Designing an antibody against a bacterial cupin domain

The target is an (S)-ureidoglycine aminohydrolase cupin domain-containing protein from Pseudomonadota. The site spans several strands and loops, mixing hydrophobic and charged side chains.

Target sequence: MTIQKFADVTTAELPSLDLPGIDALMKDFATQGTSGAPITFGMFRMSSGEPLAYDYEFDEYKLVLEGEIDVKDESGTTTTFTTGDVIQFAKGDKVVFSSASTGLAFYVAQR

Starting antibody Fv: VH: EVQLQQSGTVLARPGTSVKMSCKASGYTSTNLLIHWVKQRPGQGLEWIGSIFRKYEYTNYKQKFKGKAKLTAVTSASTAYMEVNSLTNEDSAVYYCTRQHFGGNPKYWGQGTLVTVSA VL: DIQMTQTTSSLSASLGDRVTIGCRASQDIDTKVNWYQQKPDGAVRLLIYYARILESGVPSRFSGSGSGTHFSLTISNLEQEDIGTYFCHQSDTTRLTFGSGTKLEIK

Predicted starting complex, target first:
Amino acid sequence: MTIQKFADVTTAELPSLDLPGIDALMKDFATQGTSGAPITFGMFRMSSGEPLAYDYEFDEYKLVLEGEIDVKDESGTTTTFTTGDVIQFAKGDKVVFSSASTGLAFYVAQR
Amino acid sequence: EVQLQQSGTVLARPGTSVKMSCKASGYTSTNLLIHWVKQRPGQGLEWIGSIFRKYEYTNYKQKFKGKAKLTAVTSASTAYMEVNSLTNEDSAVYYCTRQHFGGNPKYWGQGTLVTVSA
Amino acid sequence: DIQMTQTTSSLSASLGDRVTIGCRASQDIDTKVNWYQQKPDGAVRLLIYYARILESGVPSRFSGSGSGTHFSLTISNLEQEDIGTYFCHQSDTTRLTFGSGTKLEIK
């Protein structure tokens, strides 16, 4: 059987990235595809505090489920994403995550 | 792409200190951890601690608090570890490795051999 | 801290053999285990992450399994280049915790 349920992921307790000054929580829930092009899904919460820089080594989509997540690109432009918005990231992207309050996103990454 | 280059072999006397370096090449953000790991001859890998380069915030395994000191130069991609009050128990290979959040320690330095002898 | 236990300190095996190296976590860490290979010259390489996903460039004769507290690394069709020490590592926290290692020798 290849269909598998991952219940209650939107309300799951997420561990801290344990990065000083940065209020970010994240959990990879599952990875599929043990060879070739694997995909991983998880949940990410960004809250107010020091911003979180991230260098993408893979392609990813984030769907914002609640609140707001700000993403600053290499040009210095910051875009705010709110509930229902999708953020596209490509391998090689260098971004900075922040939030004026808190934001929760589901993600799927090629890793 | 990302490489971690560590400083060379050190021969040291008991009671002295050694400071070793770990320089990252390639383009990396400041929001990442550099870990230091000790390996005595014939032994496993033992985590010493980590430094969060942006703020120079450190986290140490309890036994290394006061024994090891982690620092970084913010203008260079270089982290340092100093081990004080050297004894024979400090004779080991010391590795640095990088961890980007959402990832794993993948890139490792080649190791720095420290030999402490009277 | 989460403790990682590898009870087997060394293994001897023949070329072409299948070997399995075990690792146990002191608490449930789901599938957040990595496996590293340390070559005799000291070089360290990530083999497996998330308990069973092969790192890019790692031969398919390496595989991982397990969840919760019990994990294993399997090497099939053992080759000379597989000589080295194998470490499990938990990725549930940013404090690096390794098993004590299992040294693999080829007789």

Numbering is sequential along each chain, and antibody residues are marked VH or VL. All structures and outcomes here are computed predictions, untested by experiment. Each variant is made from, and compared with, the working design, the best so far.

VH Y57 rests against target P20. Is predicted binding lower or higher after VH Y57W?

Result: Lower. The variant cannot be placed reliably on the target. The larger ring may fit poorly beside this loop.

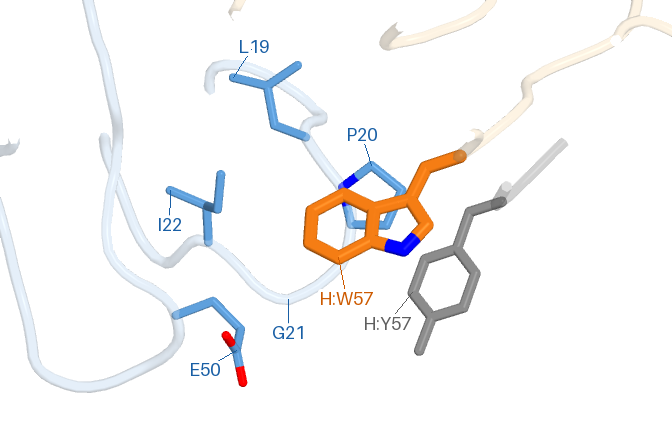
VH Y57W near target L19, P20 and I22, with the old side chain gray, the new orange and target residues blue. Dashes in these pictures mark polar contacts in a single prediction; some don't hold up in repeat predictions, and the text doesn't count them.

VH F101 lies against target L17, L19 and Y54. Does VH F101V make the antibody a less effective binder in the model?

Result: Yes, far less effective, with no dependable binding arrangement. Valine is probably too short to span this hydrophobic patch.

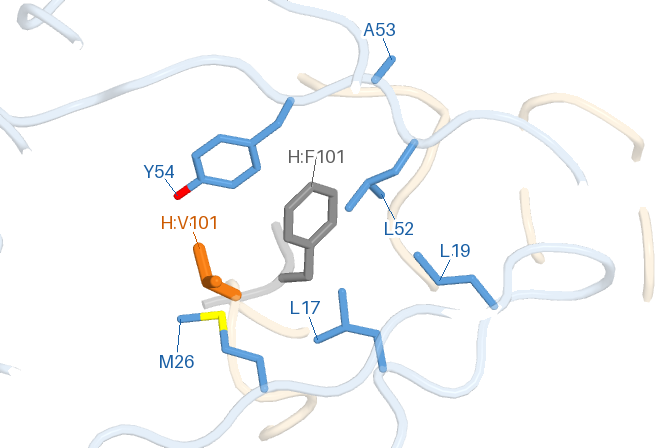
VH F101V near target L17, L19 and Y54.

Unlike VH F101, VH L33 and VL R52 have no steady target partner. Is VH L33D/VH F101A/VL R52P expected to hurt binding?

Result: Yes, badly, and no reliable complex emerges. Losing the phenylalanine ring could explain this, though the other mutations may contribute.

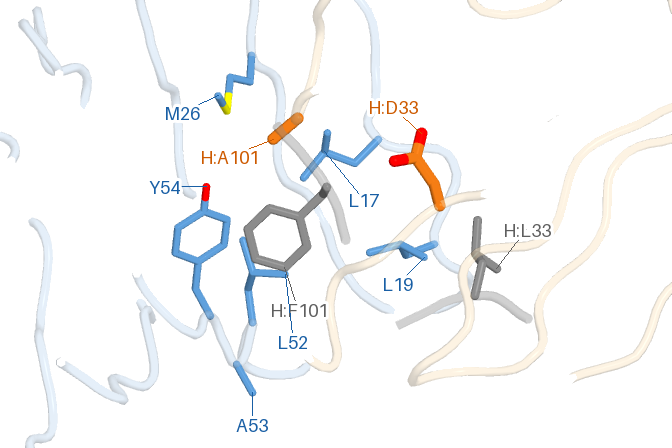
VH L33D/VH F101A with target L17, L19 and Y54.

VH H100 sits against target Y54. Is modelled binding lower or higher after VH H100N?

Result: Lower, and the antibody's placement becomes uncertain. A small amide may replace ring-to-ring contact poorly.

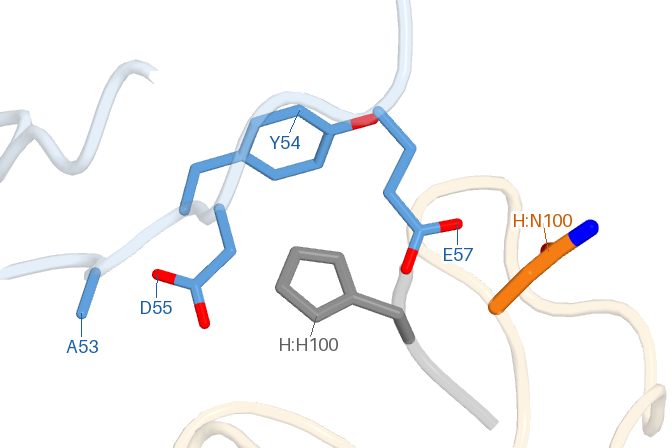
VH H100N laid onto the earlier design's pose, near target Y54, D55 and E57.

VH Y55 grazes target E50, VH F101 covers the hydrophobic patch, and the VH G102 backbone hydrogen-bonds to target R111. Does VH Y55H/VH F101W/VH G102S render predicted binding less effective?

Result: Yes, less effective. Crowding is plausible, but there is no trustworthy structure, and no single mutation can be blamed.

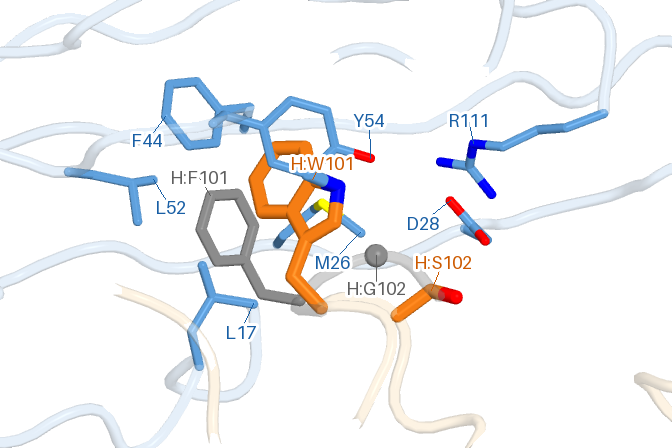
VH F101W/VH G102S near target M26, Y54 and R111.

VH N31 contacts target A53, VH N59 brushes target D18, and VL L54 has no steady partner. Does VH N31S/VH N59L/VL L54I hurt computed binding?

Result: Yes, it hurts. The complex is too uncertain to show why.

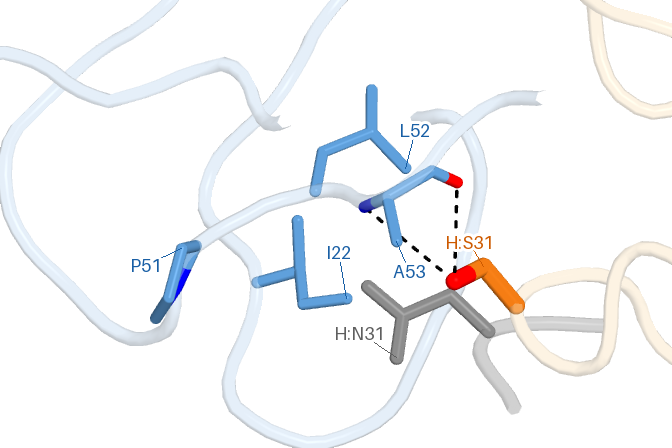
VH N31S near target L52 and A53.

VH F52, VH Y57 and VL I53 meet target L19, P20 and T31, respectively. Is predicted binding lower or higher after VH F52Y/VH Y57H/VL I53V?

Result: Higher, and this becomes the working design. Each position keeps its partner, and VL V53 adds target P38. Elsewhere, VL Y49 meets target R111, while VL R52 contacts target T34 and hydrogen-bonds to the target T31 backbone. The smaller histidine and valine may let the antibody settle closer, though the mutations' effects cannot be separated.

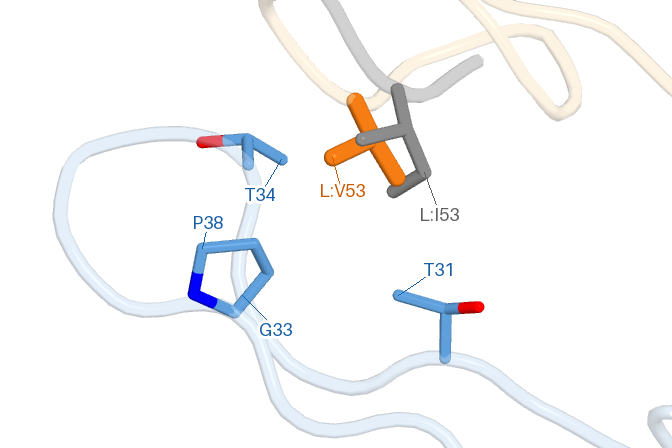
VL I53V near target T31, T34 and P38.

VH G103, in CDR-H3, makes no lasting target contact. Is VH G103L predicted to make the antibody less effective at binding?

Result: No, more effective, and the mutation is kept. Leucine lies against target F58 and R111, probably burying surface that glycine left open. VH Y55 gains target P20, although hydrogen bonds from VH S29 and VL R52 are lost.

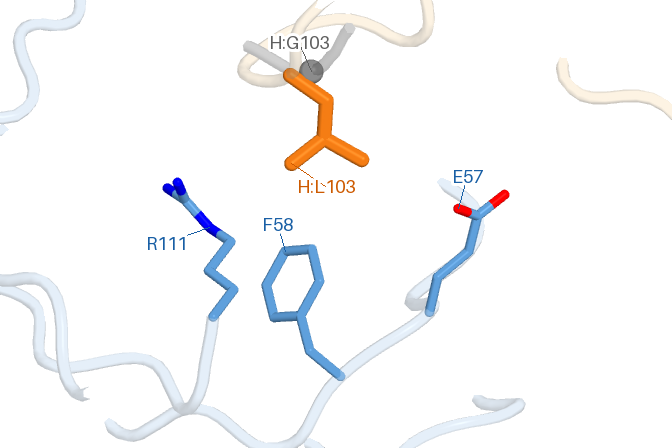
VH G103L near target E57, F58 and R111.

VH G102 now only skims target M26, D28 and R111. Does VH G102F hurt modelled binding?

Result: No, it helps greatly and joins the working design. The ring nestles against target L17, M26 and Y54, likely filling hydrophobic space. The antibody shifts, gaining hydrogen bonds from VH S29 and VH N31 to target D55, and from the VH T28 backbone to target K94. VH Y55 lets go of target P20 and E50.

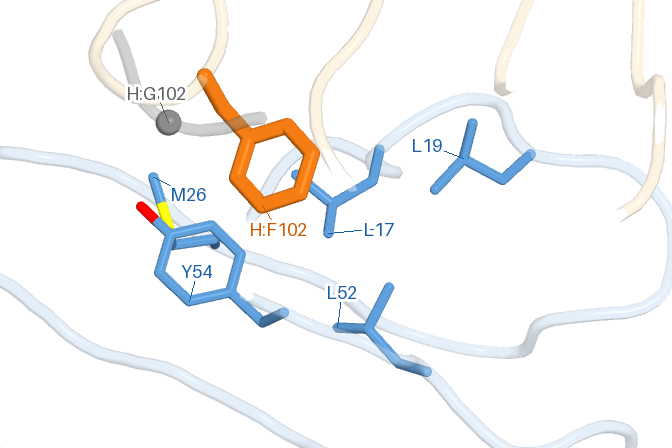
VH G102F near target L17, M26 and Y54.

VL K32 lies along target D28 and hydrogen-bonds to its backbone. Is computed binding lower or higher after VL K32E?

Result: Far lower. Glutamate makes no steady contact, probably because it cannot donate that hydrogen bond and is repelled by the aspartate.

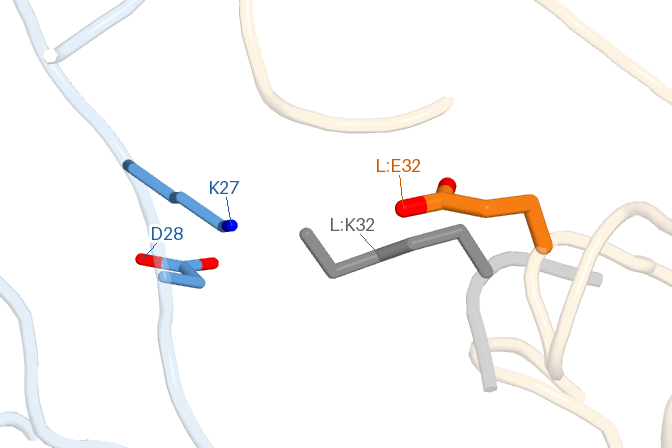
VL K32E near target K27 and D28.

VL R52 touches target T34, while VL T31 and VL E55 lack steady partners. Does VL T31Q/VL R52I/VL E55W leave a less effective binder in the model?

Result: Yes, much less effective. Isoleucine keeps target T34, glutamine brushes target A30 and T31, and tryptophan finds no partner. Farther away, VH N31 loses its hydrogen bond to target D55. These contacts single out no culprit.

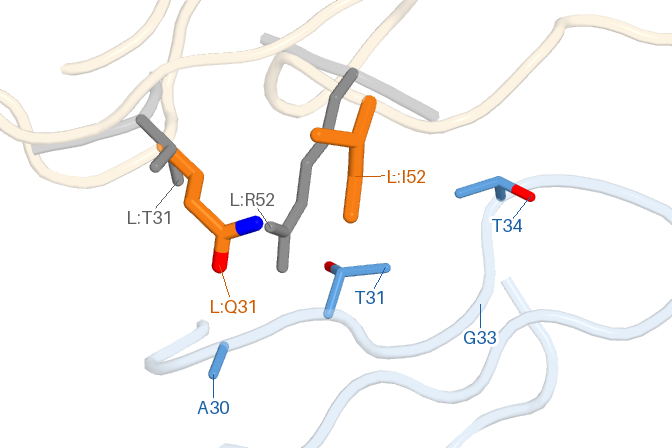
VL T31Q/VL R52I near target A30, T31 and T34.

VL T31 has no regular contact with the target. Does VL T31Q alone hurt predicted binding?

Result: Yes, severely. Glutamine has no steady partner either, so local contacts do not explain the drop. VH N31 loses contact with target Y54 and D55, hinting at an indirect effect.

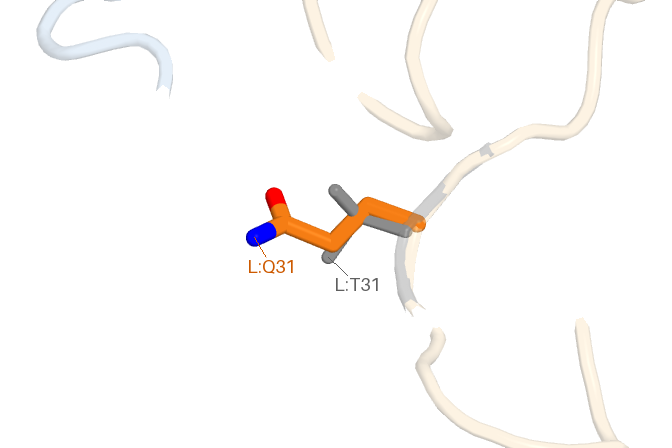
VL T31Q, with no target residue close enough to draw.

VH L33 grazes target L19, and VH F101 now rests against target F58 and R111. VL L54 touches target S35 and shares a backbone hydrogen bond with target T34. Is expected binding lower or higher after VH L33Y/VH F101L/VL L54I?

Result: Neither; it is essentially the same, so the working design stays. VH L101 turns to target Y54, adding a backbone hydrogen bond, and VH Y33 skims target L17 and L19. VL I54 keeps the backbone bond but loses target S35. Gains and losses may cancel.

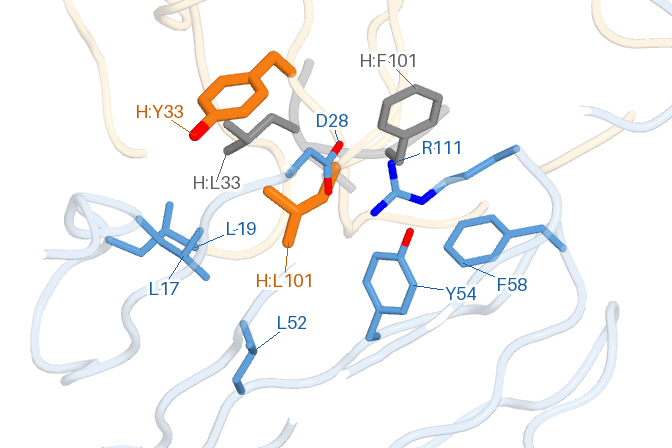
VH L33Y/VH F101L with target L19, Y54, F58 and R111.

VL T94 touches and hydrogen-bonds to target D18. Does VL T94K render modelled binding less effective?

Result: Yes, far less effective. Lysine bonds to the target L17 backbone instead, and VH N59 loses its bond to the target D18 backbone. A short side chain's fit seems to matter more here than opposite charge.

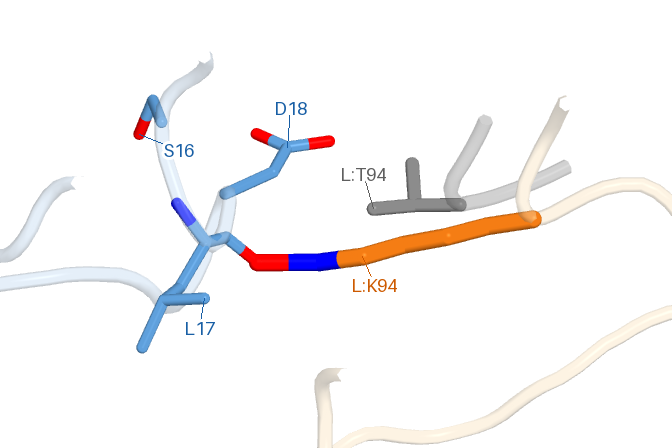
VL T94K near target S16, L17 and D18.

VL K32 holds target D28, VL R52 meets target T34, and VL E55 has no steady partner. Is VL K32E/VL R52I/VL E55W predicted to hurt binding?

Result: Yes, greatly. Isoleucine retains target T34, neither glutamate nor tryptophan engages, and the antibody shifts, losing VH contacts with target D55 and K94. The charge reversal, damaging by itself, could suffice.

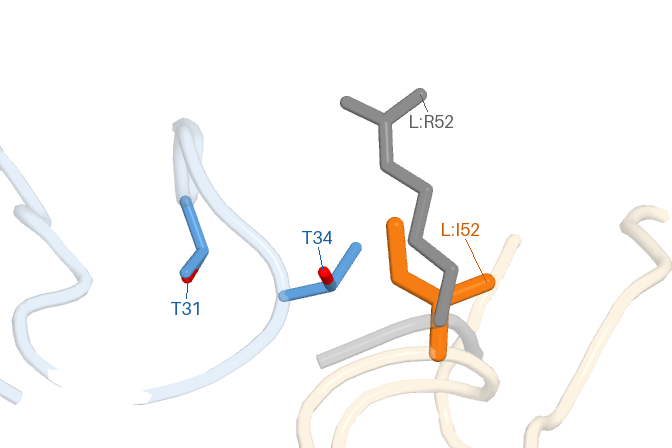
VL R52I near target T31 and T34.

VL R52 leans against target T34. Is computed binding lower or higher after VL R52I alone?

Result: Far lower. That contact survives, so it does not explain the loss, but VH T28 and VH N31 lose hydrogen bonds. Arginine's length or charge may help orient the antibody.

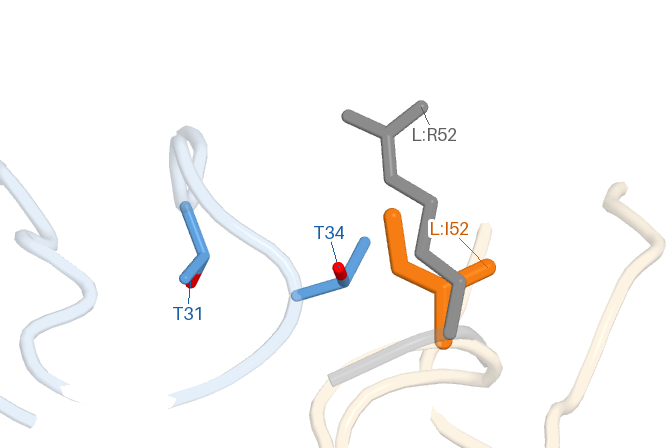
VL R52I alone, near target T31 and T34.

VH F101 contacts target F58 and R111. Is VH F101L alone expected to make binding less effective?

Result: Yes, less effective. Leucine again moves to target Y54, suggesting that a flat ring better suits target F58 and R111. Its companion mutations in the earlier combination apparently offset this cost.

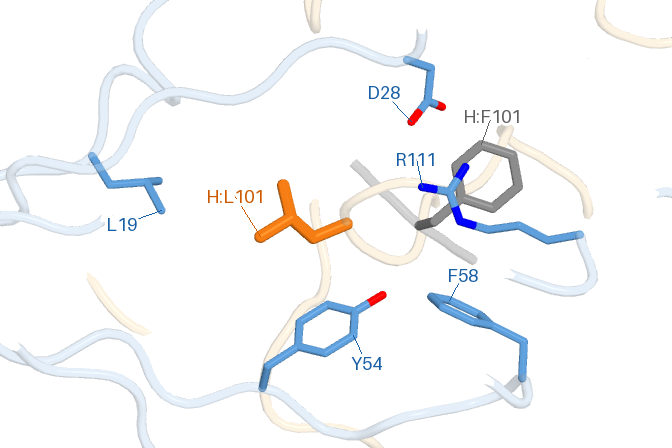
VH F101L near target Y54, F58 and R111.

The best design overall carries VH F52Y/VH Y57H/VH G102F/VH G103L/VL I53V. It is predicted to bind far better than the start, with a confidently modelled interface.

Final sequence: VH: EVQLQQSGTVLARPGTSVKMSCKASGYTSTNLLIHWVKQRPGQGLEWIGSIYRKYEHTNYKQKFKGKAKLTAVTSASTAYMEVNSLTNEDSAVYYCTRQHFFLNPKYWGQGTLVTVSA VL: DIQMTQTTSSLSASLGDRVTIGCRASQDIDTKVNWYQQKPDGAVRLLIYYARVLESGVPSRFSGSGSGTHFSLTISNLEQEDIGTYFCHQSDTTRLTFGSGTKLEIK

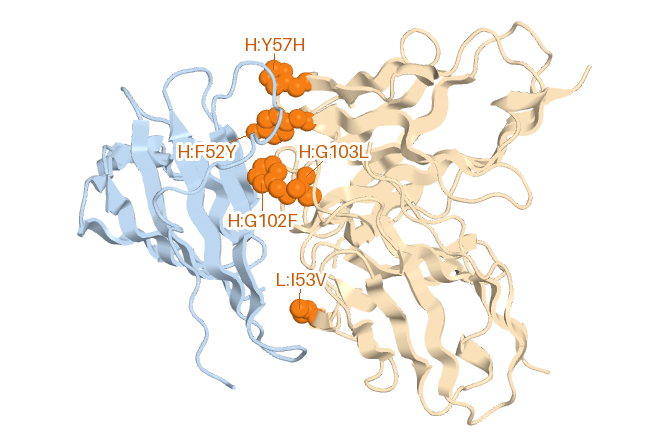
The final complex, with the target pale blue, the antibody pale orange and side chains that differ from the start as orange spheres.

What does this target want from a binder? The predictions favor a hydrophobic CDR-H3, with phenylalanine at VH 102 against target L17, M26 and Y54, and another at VH 101 against target F58 and R111. Leucine at VH 103 helps when introduced, though it has no steady contact in the final complex. Tyrosine at VH 52, histidine at VH 57 and valine at VL 53 are favored as a group.

Around this core, the predictions favor polar partners for the target's acidic residues: VH S29 and VH N31 for D55, VH R98 for a salt bridge with E57, VL K32 for D28, and the short VL T94 for D18.

They disfavor shrinking VH F101 on its own, reversing the charge of VL K32, and putting lysine at VL 94, as well as tryptophan at VH 57 or asparagine at VH 100 in the starting design. They also favor keeping VL T31 and VL R52, where mutations cost far more than the direct contacts suggest.